# Side-chain replacements in an antibody Fv against a GRAM domain-containing protein

Target, a GRAM domain-containing protein from Bacteroidota (possibly one domain of it): MSANIREKLEAEKIVKDEPAMWVDSASVMQNGRLILTSKHLVFMLNDAQNAAITIDLDTINAISNETVLVDSNIMSVTYLQYDNVKFSVLNYEDWEKAIEGQRIQPHI

Starting Fv: VH: QVQLQESGPGLVAPSQSLSITCTVSGFSLTSYEVNWVRQPPGKGLEWLGMILDNGYADYNSALKSRLSISKDNSKSQVFLKMNSLHTDDTARYYCARQEGSYFDYWGQGTTVTVSS VL: DIVLTQSPASLSASVGETVTITCRASGNLFGNVAWYQQKQGKSPQLLVYYASTLADGVPSRFSGSGSGTQYSLKINSLQPDDFGSYYCQHQNFDYATFGGGTKLEIK

Structure prediction before any mutation:
């Protein structure tokens, strides 16, 4: 992560920053970091200079645990009208609580 | 009512510096980011950079060595400075307010001509 | 960095026609796409944000769609006031970029 991105994330007040994998397709997971700020959910690939994924928290409609296995920690994020991204995270419940604590509901 | 207005020098010689002021009203610079965009005559839009509500600035990587963006929150002004001007820097320069991942309000733009 | 390729670069159409402008990206945009209209001599104005949400005051004959690497702006029933230039935009956390533009001219 470059110093410029780190400063910009800290300017938004980092709430959570952990190793994670982006589930790019059914058989492809890409290693990186998942970062929650007061405004955004950001995914950084390892050694990347730029964010790979940026989601405005105000656009998130739903967060759920992908139910492949009982101990699954694959967080599915539904945002905008019908967009979806999935992350393999260390603990789904910790991430759900963290995101819900920062999220401003869109006008229902 | 949200408004942005750019004010710049009009004509500038090559190798000199450009300074443009964006004066805003109807919102606080402590609550919204402001972006700079330019448009050469007959060409498309080029993003130059942004200044965050907390004063952190980010720049187009190709132009970063020549650009500086700053603001004065109490005067409701954002400043663009570009050094070492070329004739290719001739353009209309805009400031725009950022909401989410899009620019909801734009200034009218100010034309800068770089000519010897 | 993401590169946006708009097509067509220019387009001639008559009042009452329907046109579609496309924006193709070198990587997934994750719905972070906006469309701007620029009438000759004027500043850009927001038409669509987050790929498909119309900005306030924009007529419903404008619509945005797309996902992943491909997005479109459709204008139904062209009006005289719709002629001008159109730009797609992507903003990531740490940069923004514009498509090359599409000039829409009266036929």
């Amino acid at each position: 992560m470059s110093a410029n991105i780190r400063e910009k994330l800290e300017a938004e007040k980092i709430v959570k920053d952990e190793p994670a994998m982006w589930v790019d397709s059914a058989s492809v997971m890409q290693n990186g970091r998942l970062i929650l700020t007061s405004k955004h959910l950001v995914f950084m690939l390892n050694d990347a200079q730029n964010a790979a994924i940026t989601i405005d928290l105000d656009t998130i409609n739903a967060i759920s645990n992908e139910t492949v296995l009982v101990d699954s920690n694959i967080m599915s994020v539904t945002y905008l009208q019908y967009d979806n991204v999935k992350f393999s995270v260390l603990n789904y419940e910790d991430w759900e609580k963290a995101i819900e604590g920062q999220r401003i509901q869109p006008h229902i | 009512q949200v408004q942005l207005q750019e004010s710049g020098p009009g004509l500038v010689a090559p190798s000199q510096s450009l300074s443009i002021t964006c004066t805003v009203s109807g919102f606080s610079l402590t609550s919204y980011e402001v972006n700079w965009v330019r448009q050469p005559p007959g060409k498309g839009l080029e993003w130059l950079g942004m200044i965050l509500d907390n004063g952190y600035a980010d720049y187009n990587s190709a132009l970063k060595s020549r650009l500086s963006i700053s603001k004065d929150n109490s005067k409701s002004q954002v400043f663009l400075k570009m050094n070492s001007l070329h004739t290719d820097d001739t353009a209309r320069y805009y400031c725009a307010r950022q909401e989410g991942s899009y620019f909801d309000y734009w200034g009218q733009g100010t034309t800068v001509t770089v000519s010897s | 960095d993401i590169v946006l390729t708009q097509s067509p670069a220019s387009l001639s159409a008559s009042v009452g026609e329907t046109v579609t402008i496309t924006c193709r990206a070198s990587g997934n945009l994750f719905g972070n796409v906006a469309w701007y209209q620029q009438k000759q001599g004027k500043s850009p104005q927001l038409l669509v944000y987050y790929a498909s949400t119309l900005a306030d005051g924009v007529p419903s004959r404008f619509s945005g769609s797309g996902s992943g690497t491909q997005y479109s702006l459709k204008i139904n029933s062209l009006q005289p006031d719709d002629f001008g230039s159109y730009y797609c935009q992507h903003q990531n956390f740490d940069y923004a970029t514009f498509g090359g533009g599409t000039k829409l001219e009266i036929k």

Binder residues carry H: or L: for the heavy or light chain, and target residues have no prefix. Numbering is sequential along each chain. All structures and effects here are computed, and none is measured.

The site includes a helix from N4 to E12, nearby K39, strands bearing nonpolar W22, V42, I53 and V85, and an acidic region of D56, D58 and D83 around L80.

## Round 1

H:G100->K/L:F93->L replaces a CDR-H3 glycine that grazes D56 and a CDR-L3 ring lying against K8, L9, E12, H40, V42 and T54. The predicted effect is favorable for binding, and the variant becomes the current lead.

H:K100 rests against D56 and forms a salt bridge with D58. L:L93 still meets K8, H40, V42 and T54, though this position's backbone hydrogen bonds disappear. Charge complementarity plausibly helps, but neither replacement is tested alone.

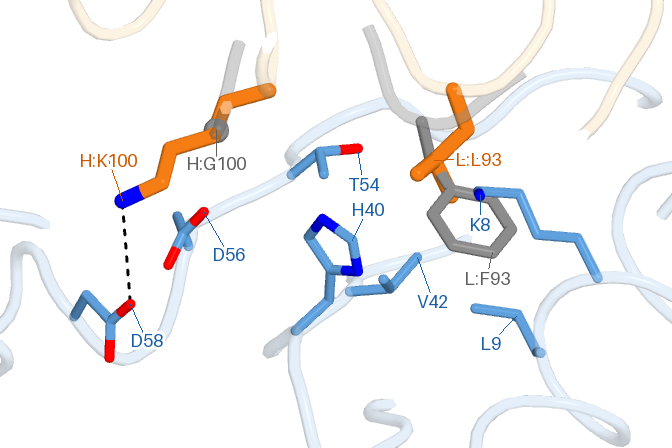
L:F93->L/H:G100->K with K8, V42, T54, D56 and D58, showing old side chains in gray, new ones in orange and target residues in blue. Here and below, any dashes link polar atoms that lie close in one sampled model; only those that persist from model to model count as bonds in the text.

## Round 2

In L:G31->F/L:N32->Q/L:Y50->N/L:D94->Y, the outgoing glycine skims L80 and D83, the asparagine hydrogen-bonds to the T54 backbone, the tyrosine covers T59 and L80, and the aspartate contacts I5 and N50. Following these replacements, the target is expected to be bound far worse than by the current lead.

No reliable complex emerges, leaving the responsible replacement unknown.

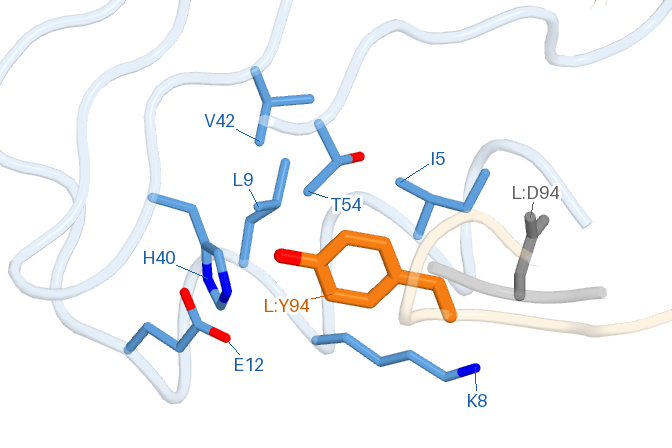
L:D94->Y with I5, K8 and L9.

## Round 3

H:D53->N/H:Y56->V/L:L93->T/L:Y95->S alters CDR-H2 beside N4, E7 and K8, and CDR-L3 at V42, T54 and N50. The modelled effect on binding is strongly negative.

The binder's placement is uncertain. Smaller side chains may leave too little nonpolar contact.

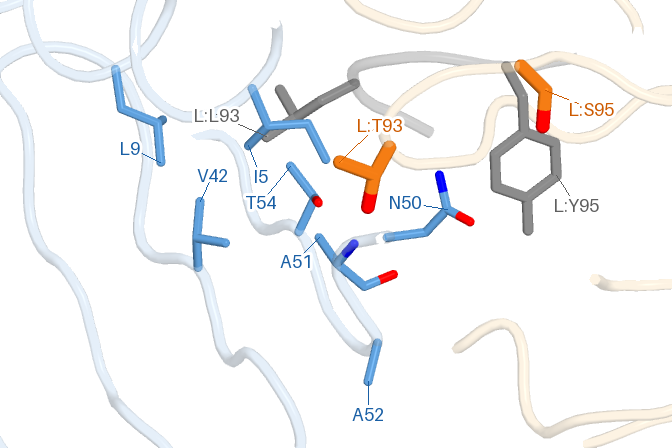
L:L93->T/L:Y95->S overlaid on the earlier pose, with V42, N50 and T54.

## Round 4

H:E33->D/H:D53->E shortens a CDR-H1 acid paired with K8 and lengthens a CDR-H2 acid that hardly reaches it. With both in place, the binder is predicted to roughly match the current lead, which is retained.

H:D33 keeps the K8 salt bridge and H:E53 adds one to K39, without evident net benefit.

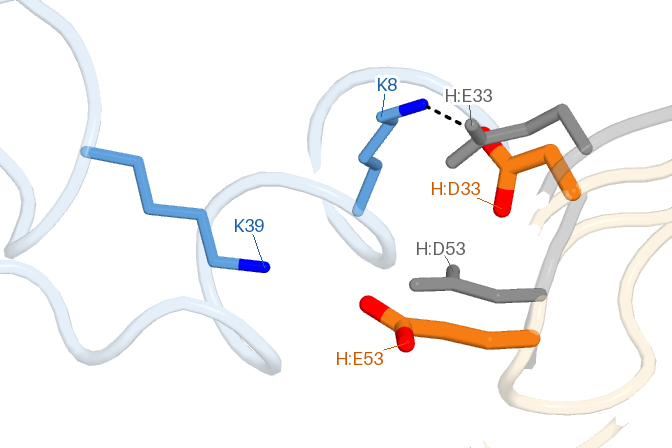
H:E33->D/H:D53->E with K8 and K39.

## Round 5

H:D53->E/L:G31->K lengthens the same acid and replaces the CDR-L1 glycine bordering L80 and D83. The computed effect is favorable, and both replacements carry forward.

H:E53 again pairs with K39, while L:K31 lies along L80 and forms a salt bridge with D83. Round 4 hints that the lysine matters more, but its accompanying H:E33->D clouds the comparison.

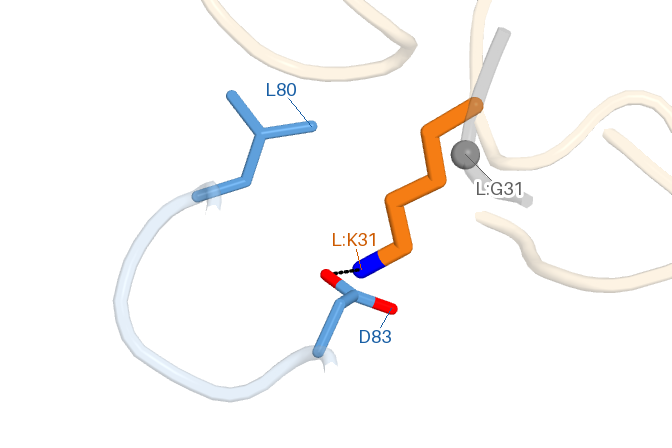
L:G31->K with L80 and D83.

## Round 6

H:Y56->F/L:V33->L/L:Q91->P/L:Y95->D replaces a heavy-chain tyrosine that hydrogen-bonds to N4 and touches E7, plus light-chain residues with little or no target contact. Following this change, the target is predicted to be bound better than by the current lead, and all four replacements are kept.

H:F56 lies against E7, K8 and A11, H:M50 meets K8, and H:E33 switches from K8 to K39. The ring may suit the helix's aliphatic surface. The new light-chain residues make no steady contact, but could contribute through loop shape.

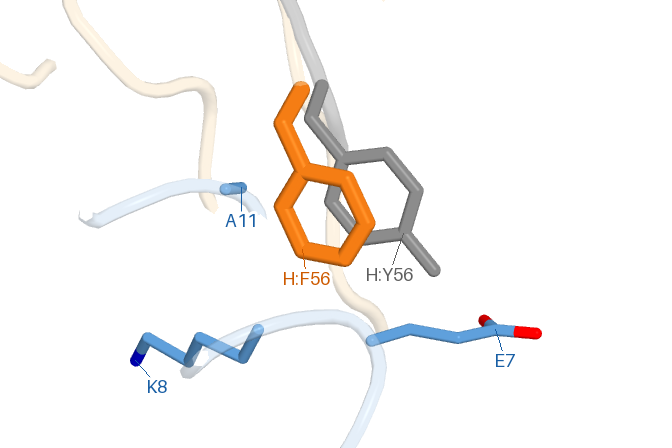
H:Y56->F with E7, K8 and A11, the old binder overlaid on the new pose.

## Round 7

H:L52->I/H:F56->D/L:N32->S/L:N92->M changes the leucine on A11, the ring on the helix, the amide bonded to the T54 backbone and a residue grazing K8. The predicted effect on binding is strongly negative.

H:I52 meets K8 and L:M92 still only grazes it, while H:D56 nearly leaves the target and L:S32 loses contact. The missing ring and hydrogen bond are plausible causes.

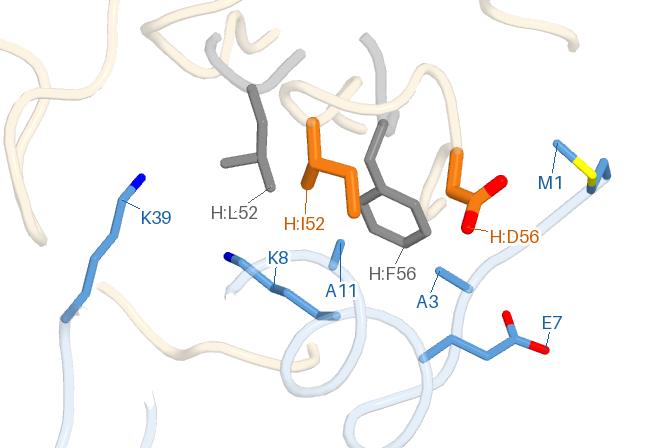
H:F56->D/H:L52->I with E7, K8 and A11.

## Round 8

H:E33->I/H:F56->W/H:S101->D/L:F30->L replaces a K39 partner, the ring on the helix, a serine hydrogen-bonded to D56, and a ring against W22, I53 and V85. With these in place, the modelled binder falls far short of the current lead.

Its position is unresolved. Losing a salt bridge and placing an acid beside D56 could both hurt.

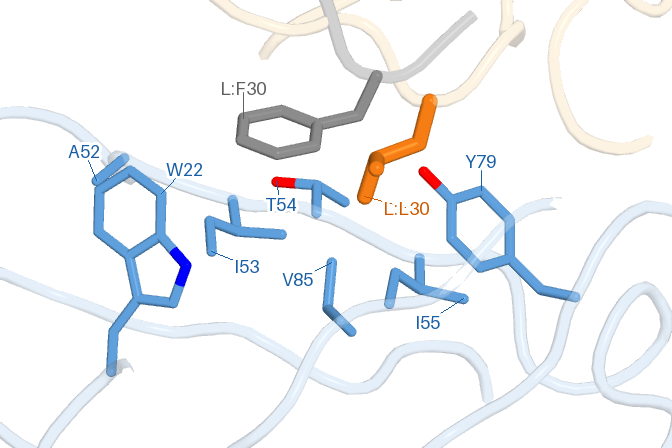
L:F30->L overlaid on the earlier pose, with W22, I53 and V85.

## Round 9

L:F30->L/L:Y50->G removes the ring at W22 and the CDR-L2 tyrosine that hydrogen-bonds to D56 and covers T59 and L80. The expected effect is highly unfavorable for binding.

No dependable arrangement is found, perhaps because these rings anchor the light chain.

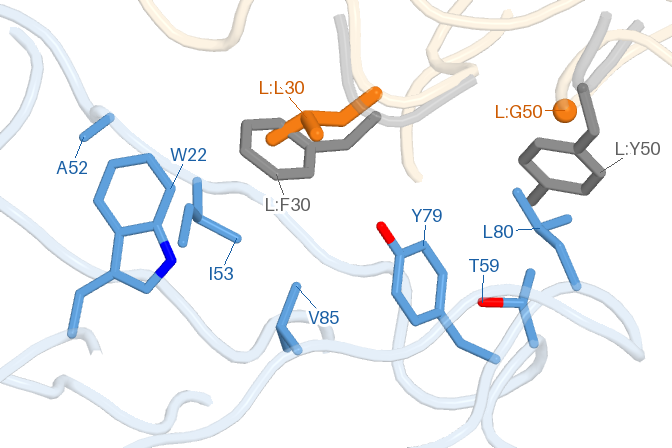
L:F30->L/L:Y50->G with W22, I53, T59 and L80.

## Round 10

L:F30->L/L:Y50->L/L:N92->D/L:D94->F changes the same rings, plus CDR-L3 residues near K8 and against I5. Following these replacements, predicted binding is far worse than for the current lead.

The geometry is again uncertain. In this combination, nonpolar leucines apparently cannot stand in for the rings.

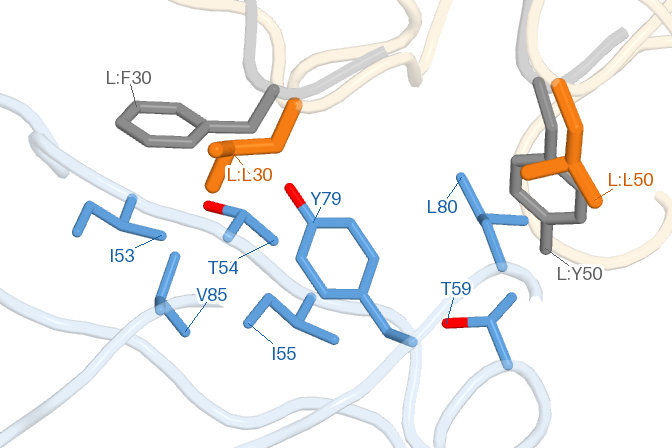
L:F30->L/L:Y50->L overlaid on the earlier pose, with I53, T59, L80 and V85.

## Round 11

L:F30->G/L:Y50->F deletes the side chain against W22, I53 and V85, and the tyrosine hydroxyl near D56. The computed effect on binding is strongly negative.

Without a trustworthy complex or separate replacements, the costs of losing the ring and the hydroxyl cannot be distinguished.

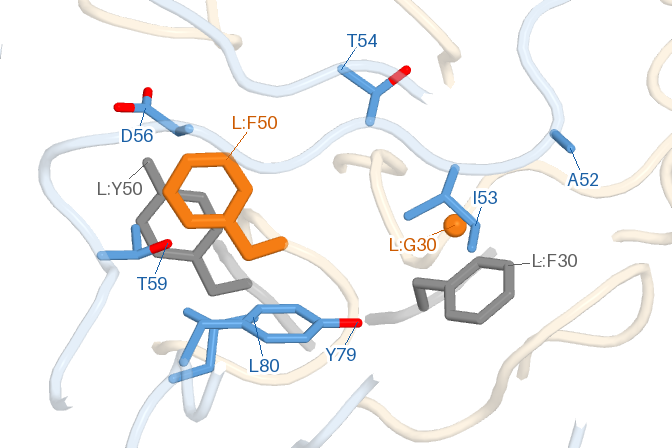
L:Y50->F/L:F30->G with I53, D56, T59 and L80.

## Round 12

H:E53->R/H:F56->Y reverses a charge paired with K39 and adds a hydroxyl to the ring on E7, K8 and A11. With both in place, the binder is predicted to underperform the current lead.

H:R53 puts positive charge near K39, a likely source of repulsion. H:Y56 hydrogen-bonds to N4 but gives up K8 and A11, which may also contribute.

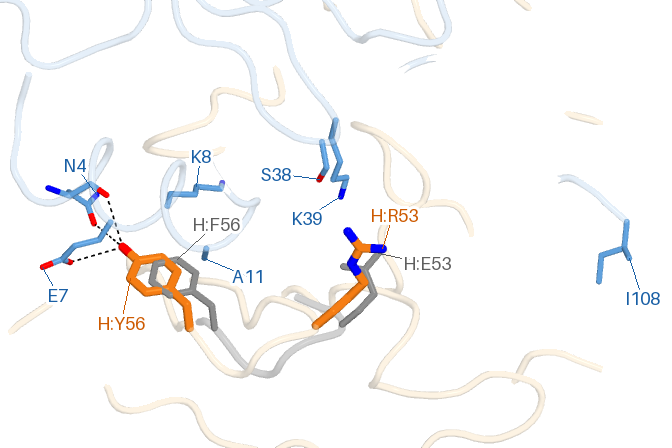
H:F56->Y/H:E53->R with N4, E7, A11 and K39.

## Round 13

H:F56->K/H:D58->S replaces the same ring and an acid in marginal contact with K8. The predicted effect is about neutral, and the current lead stays.

H:K56 lies against E7 and forms a salt bridge with it, while H:S58 only brushes N4. The ion pair may compensate for the lost ring.

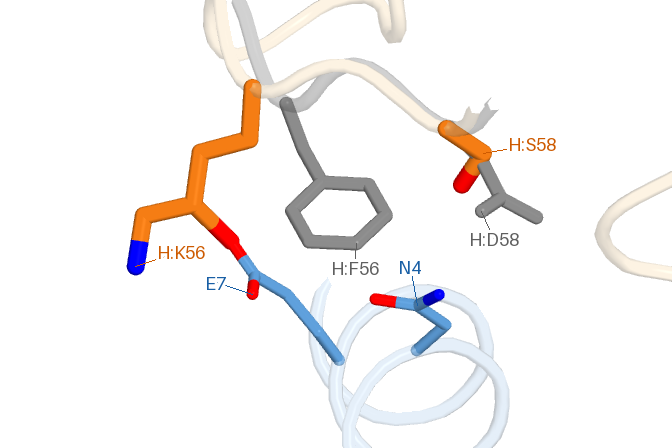
H:F56->K/H:D58->S with N4 and E7, the old binder overlaid on the new pose.

## Round 14

H:E33->D/H:E53->D/H:F56->Y/L:F30->Y shortens both partners of K39 and adds hydroxyls to the rings on the helix and at W22. Following this change, the target is expected to be bound far worse than by the current lead.

The K39 salt bridges survive, and H:Y56 hydrogen-bonds to E7 but leaves K8. L:Y30 gains A52 while losing V85 and its backbone hydrogen bond to Y79. A hydroxyl may suit that nonpolar patch poorly, though the contacts only partly explain so large a drop.

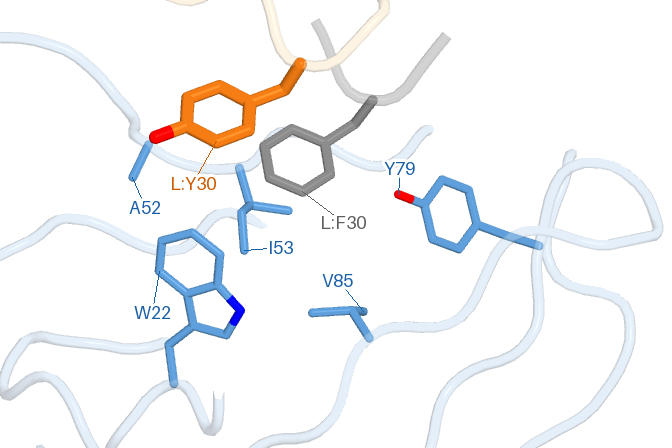
L:F30->Y with W22, A52, I53, Y79 and V85.

## Round 15

H:L52->W/L:K31->M enlarges the residue on A11 and neutralizes the partner of D83. The modelled effect on binding is negative.

H:W52 spreads over E7, K8 and A11, but H:N54 loses its hydrogen bond to the A11 backbone. L:M31 still touches L80 and D83, without a salt bridge. Either crowding or the lost charge could be responsible.

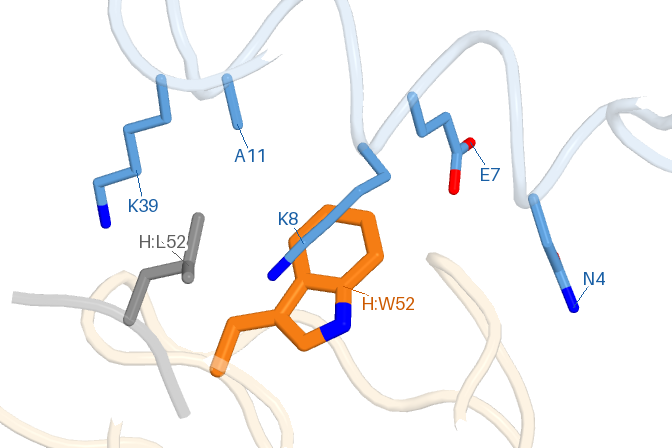
H:L52->W with E7, K8 and A11.

## Round 16

H:D58->Y/L:Y50->L replaces the acid grazing K8 and the tyrosine on D56, T59 and L80. With these in place, the binder is predicted to trail the current lead by a wide margin.

The complex cannot be placed reliably. Leucine's inability to hydrogen-bond to D56 is one possible reason.

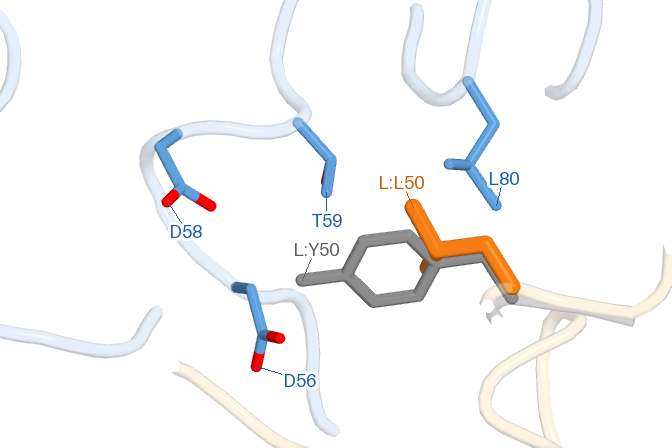
L:Y50->L overlaid on the earlier pose, with D56, T59 and L80.

## Round 17

H:S101->R/L:Y50->S replaces both residues that hydrogen-bond to D56. The computed effect is highly unfavorable for binding.

No credible binding geometry results. Extra positive charge near the acidic region apparently does not make up for the original contacts.

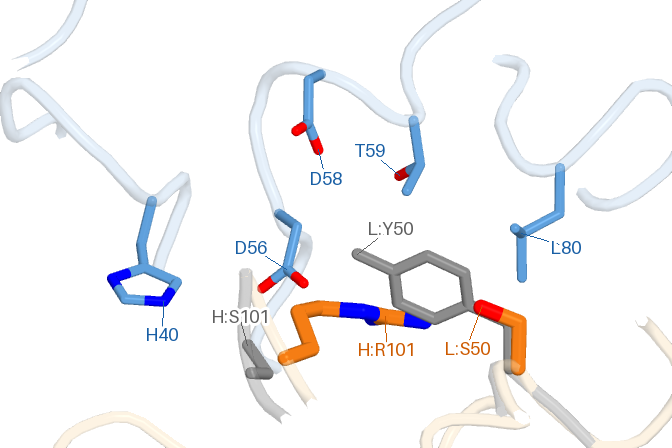
L:Y50->S/H:S101->R overlaid on the earlier pose, with D56, D58, T59 and L80.

## Round 18

H:E33->D/H:F56->L/H:S101->Y/L:Y50->F changes a K39 partner, the ring on the helix and both hydrogen-bond partners of D56. Following these replacements, the target is predicted to be bound far worse than by the current lead.

The binder shifts. H:D33 loses contact, H:L56 keeps only E7, and H:Y101 reaches L80 and the D56 backbone. L:F50 leaves D56 and sits against Y79, L80 and D83. Disrupted bonding around D56 may drive the shift.

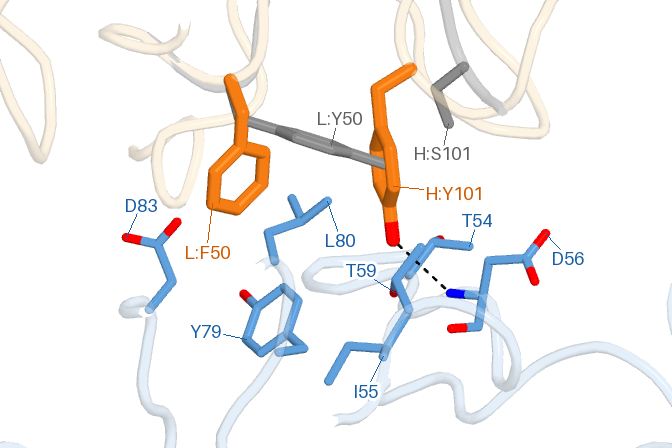
L:Y50->F/H:S101->Y with D56, Y79, L80 and D83, the old binder overlaid on the new pose.

## The resulting design and the target's preferences

The best design comes from round 6 and is predicted to bind far better than the starting Fv. It carries H:D53->E/H:Y56->F/H:G100->K and L:G31->K/L:V33->L/L:Q91->P/L:F93->L/L:Y95->D.

Final Fv: VH: QVQLQESGPGLVAPSQSLSITCTVSGFSLTSYEVNWVRQPPGKGLEWLGMILENGFADYNSALKSRLSISKDNSKSQVFLKMNSLHTDDTARYYCARQEKSYFDYWGQGTTVTVSS VL: DIVLTQSPASLSASVGETVTITCRASGNLFKNLAWYQQKQGKSPQLLVYYASTLADGVPSRFSGSGSGTQYSLKINSLQPDDFGSYYCQHPNLDDATFGGGTKLEIK

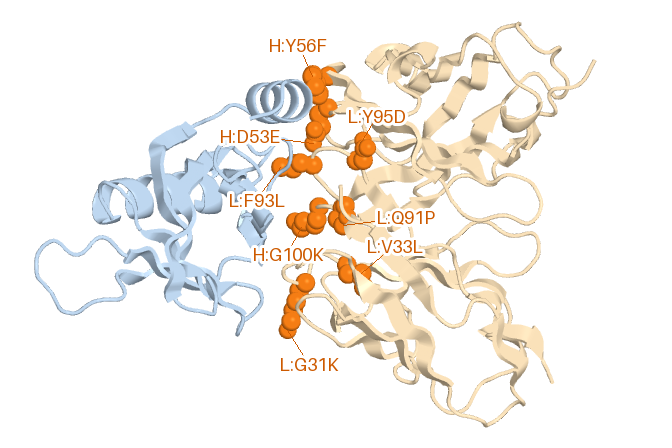
The whole final complex, with the target in pale blue, the binder in pale orange and side chains that differ from the start as orange spheres.

The predictions favor a light-chain core of phenylalanine at L:30 against W22, I53 and V85, tyrosine at L:50 against D56, T59 and L80, and asparagine at L:32 bonded to the T54 backbone. Serine at H:101 supports it at D56. Every variant altering one of these is predicted to bind far worse, although none is altered alone.

Around that core, the predictions favor complementary charges: lysines at H:100 and L:31 for D58 and D83, and acids at H:33 and H:53 for K39. Leucine at L:93 fits against V42. The helix accepts phenylalanine at H:56, or lysine paired with E7 when H:58 is serine. The predictions argue against combinations that shrink the core rings, add or remove their hydroxyls, or put positive charge beside K39.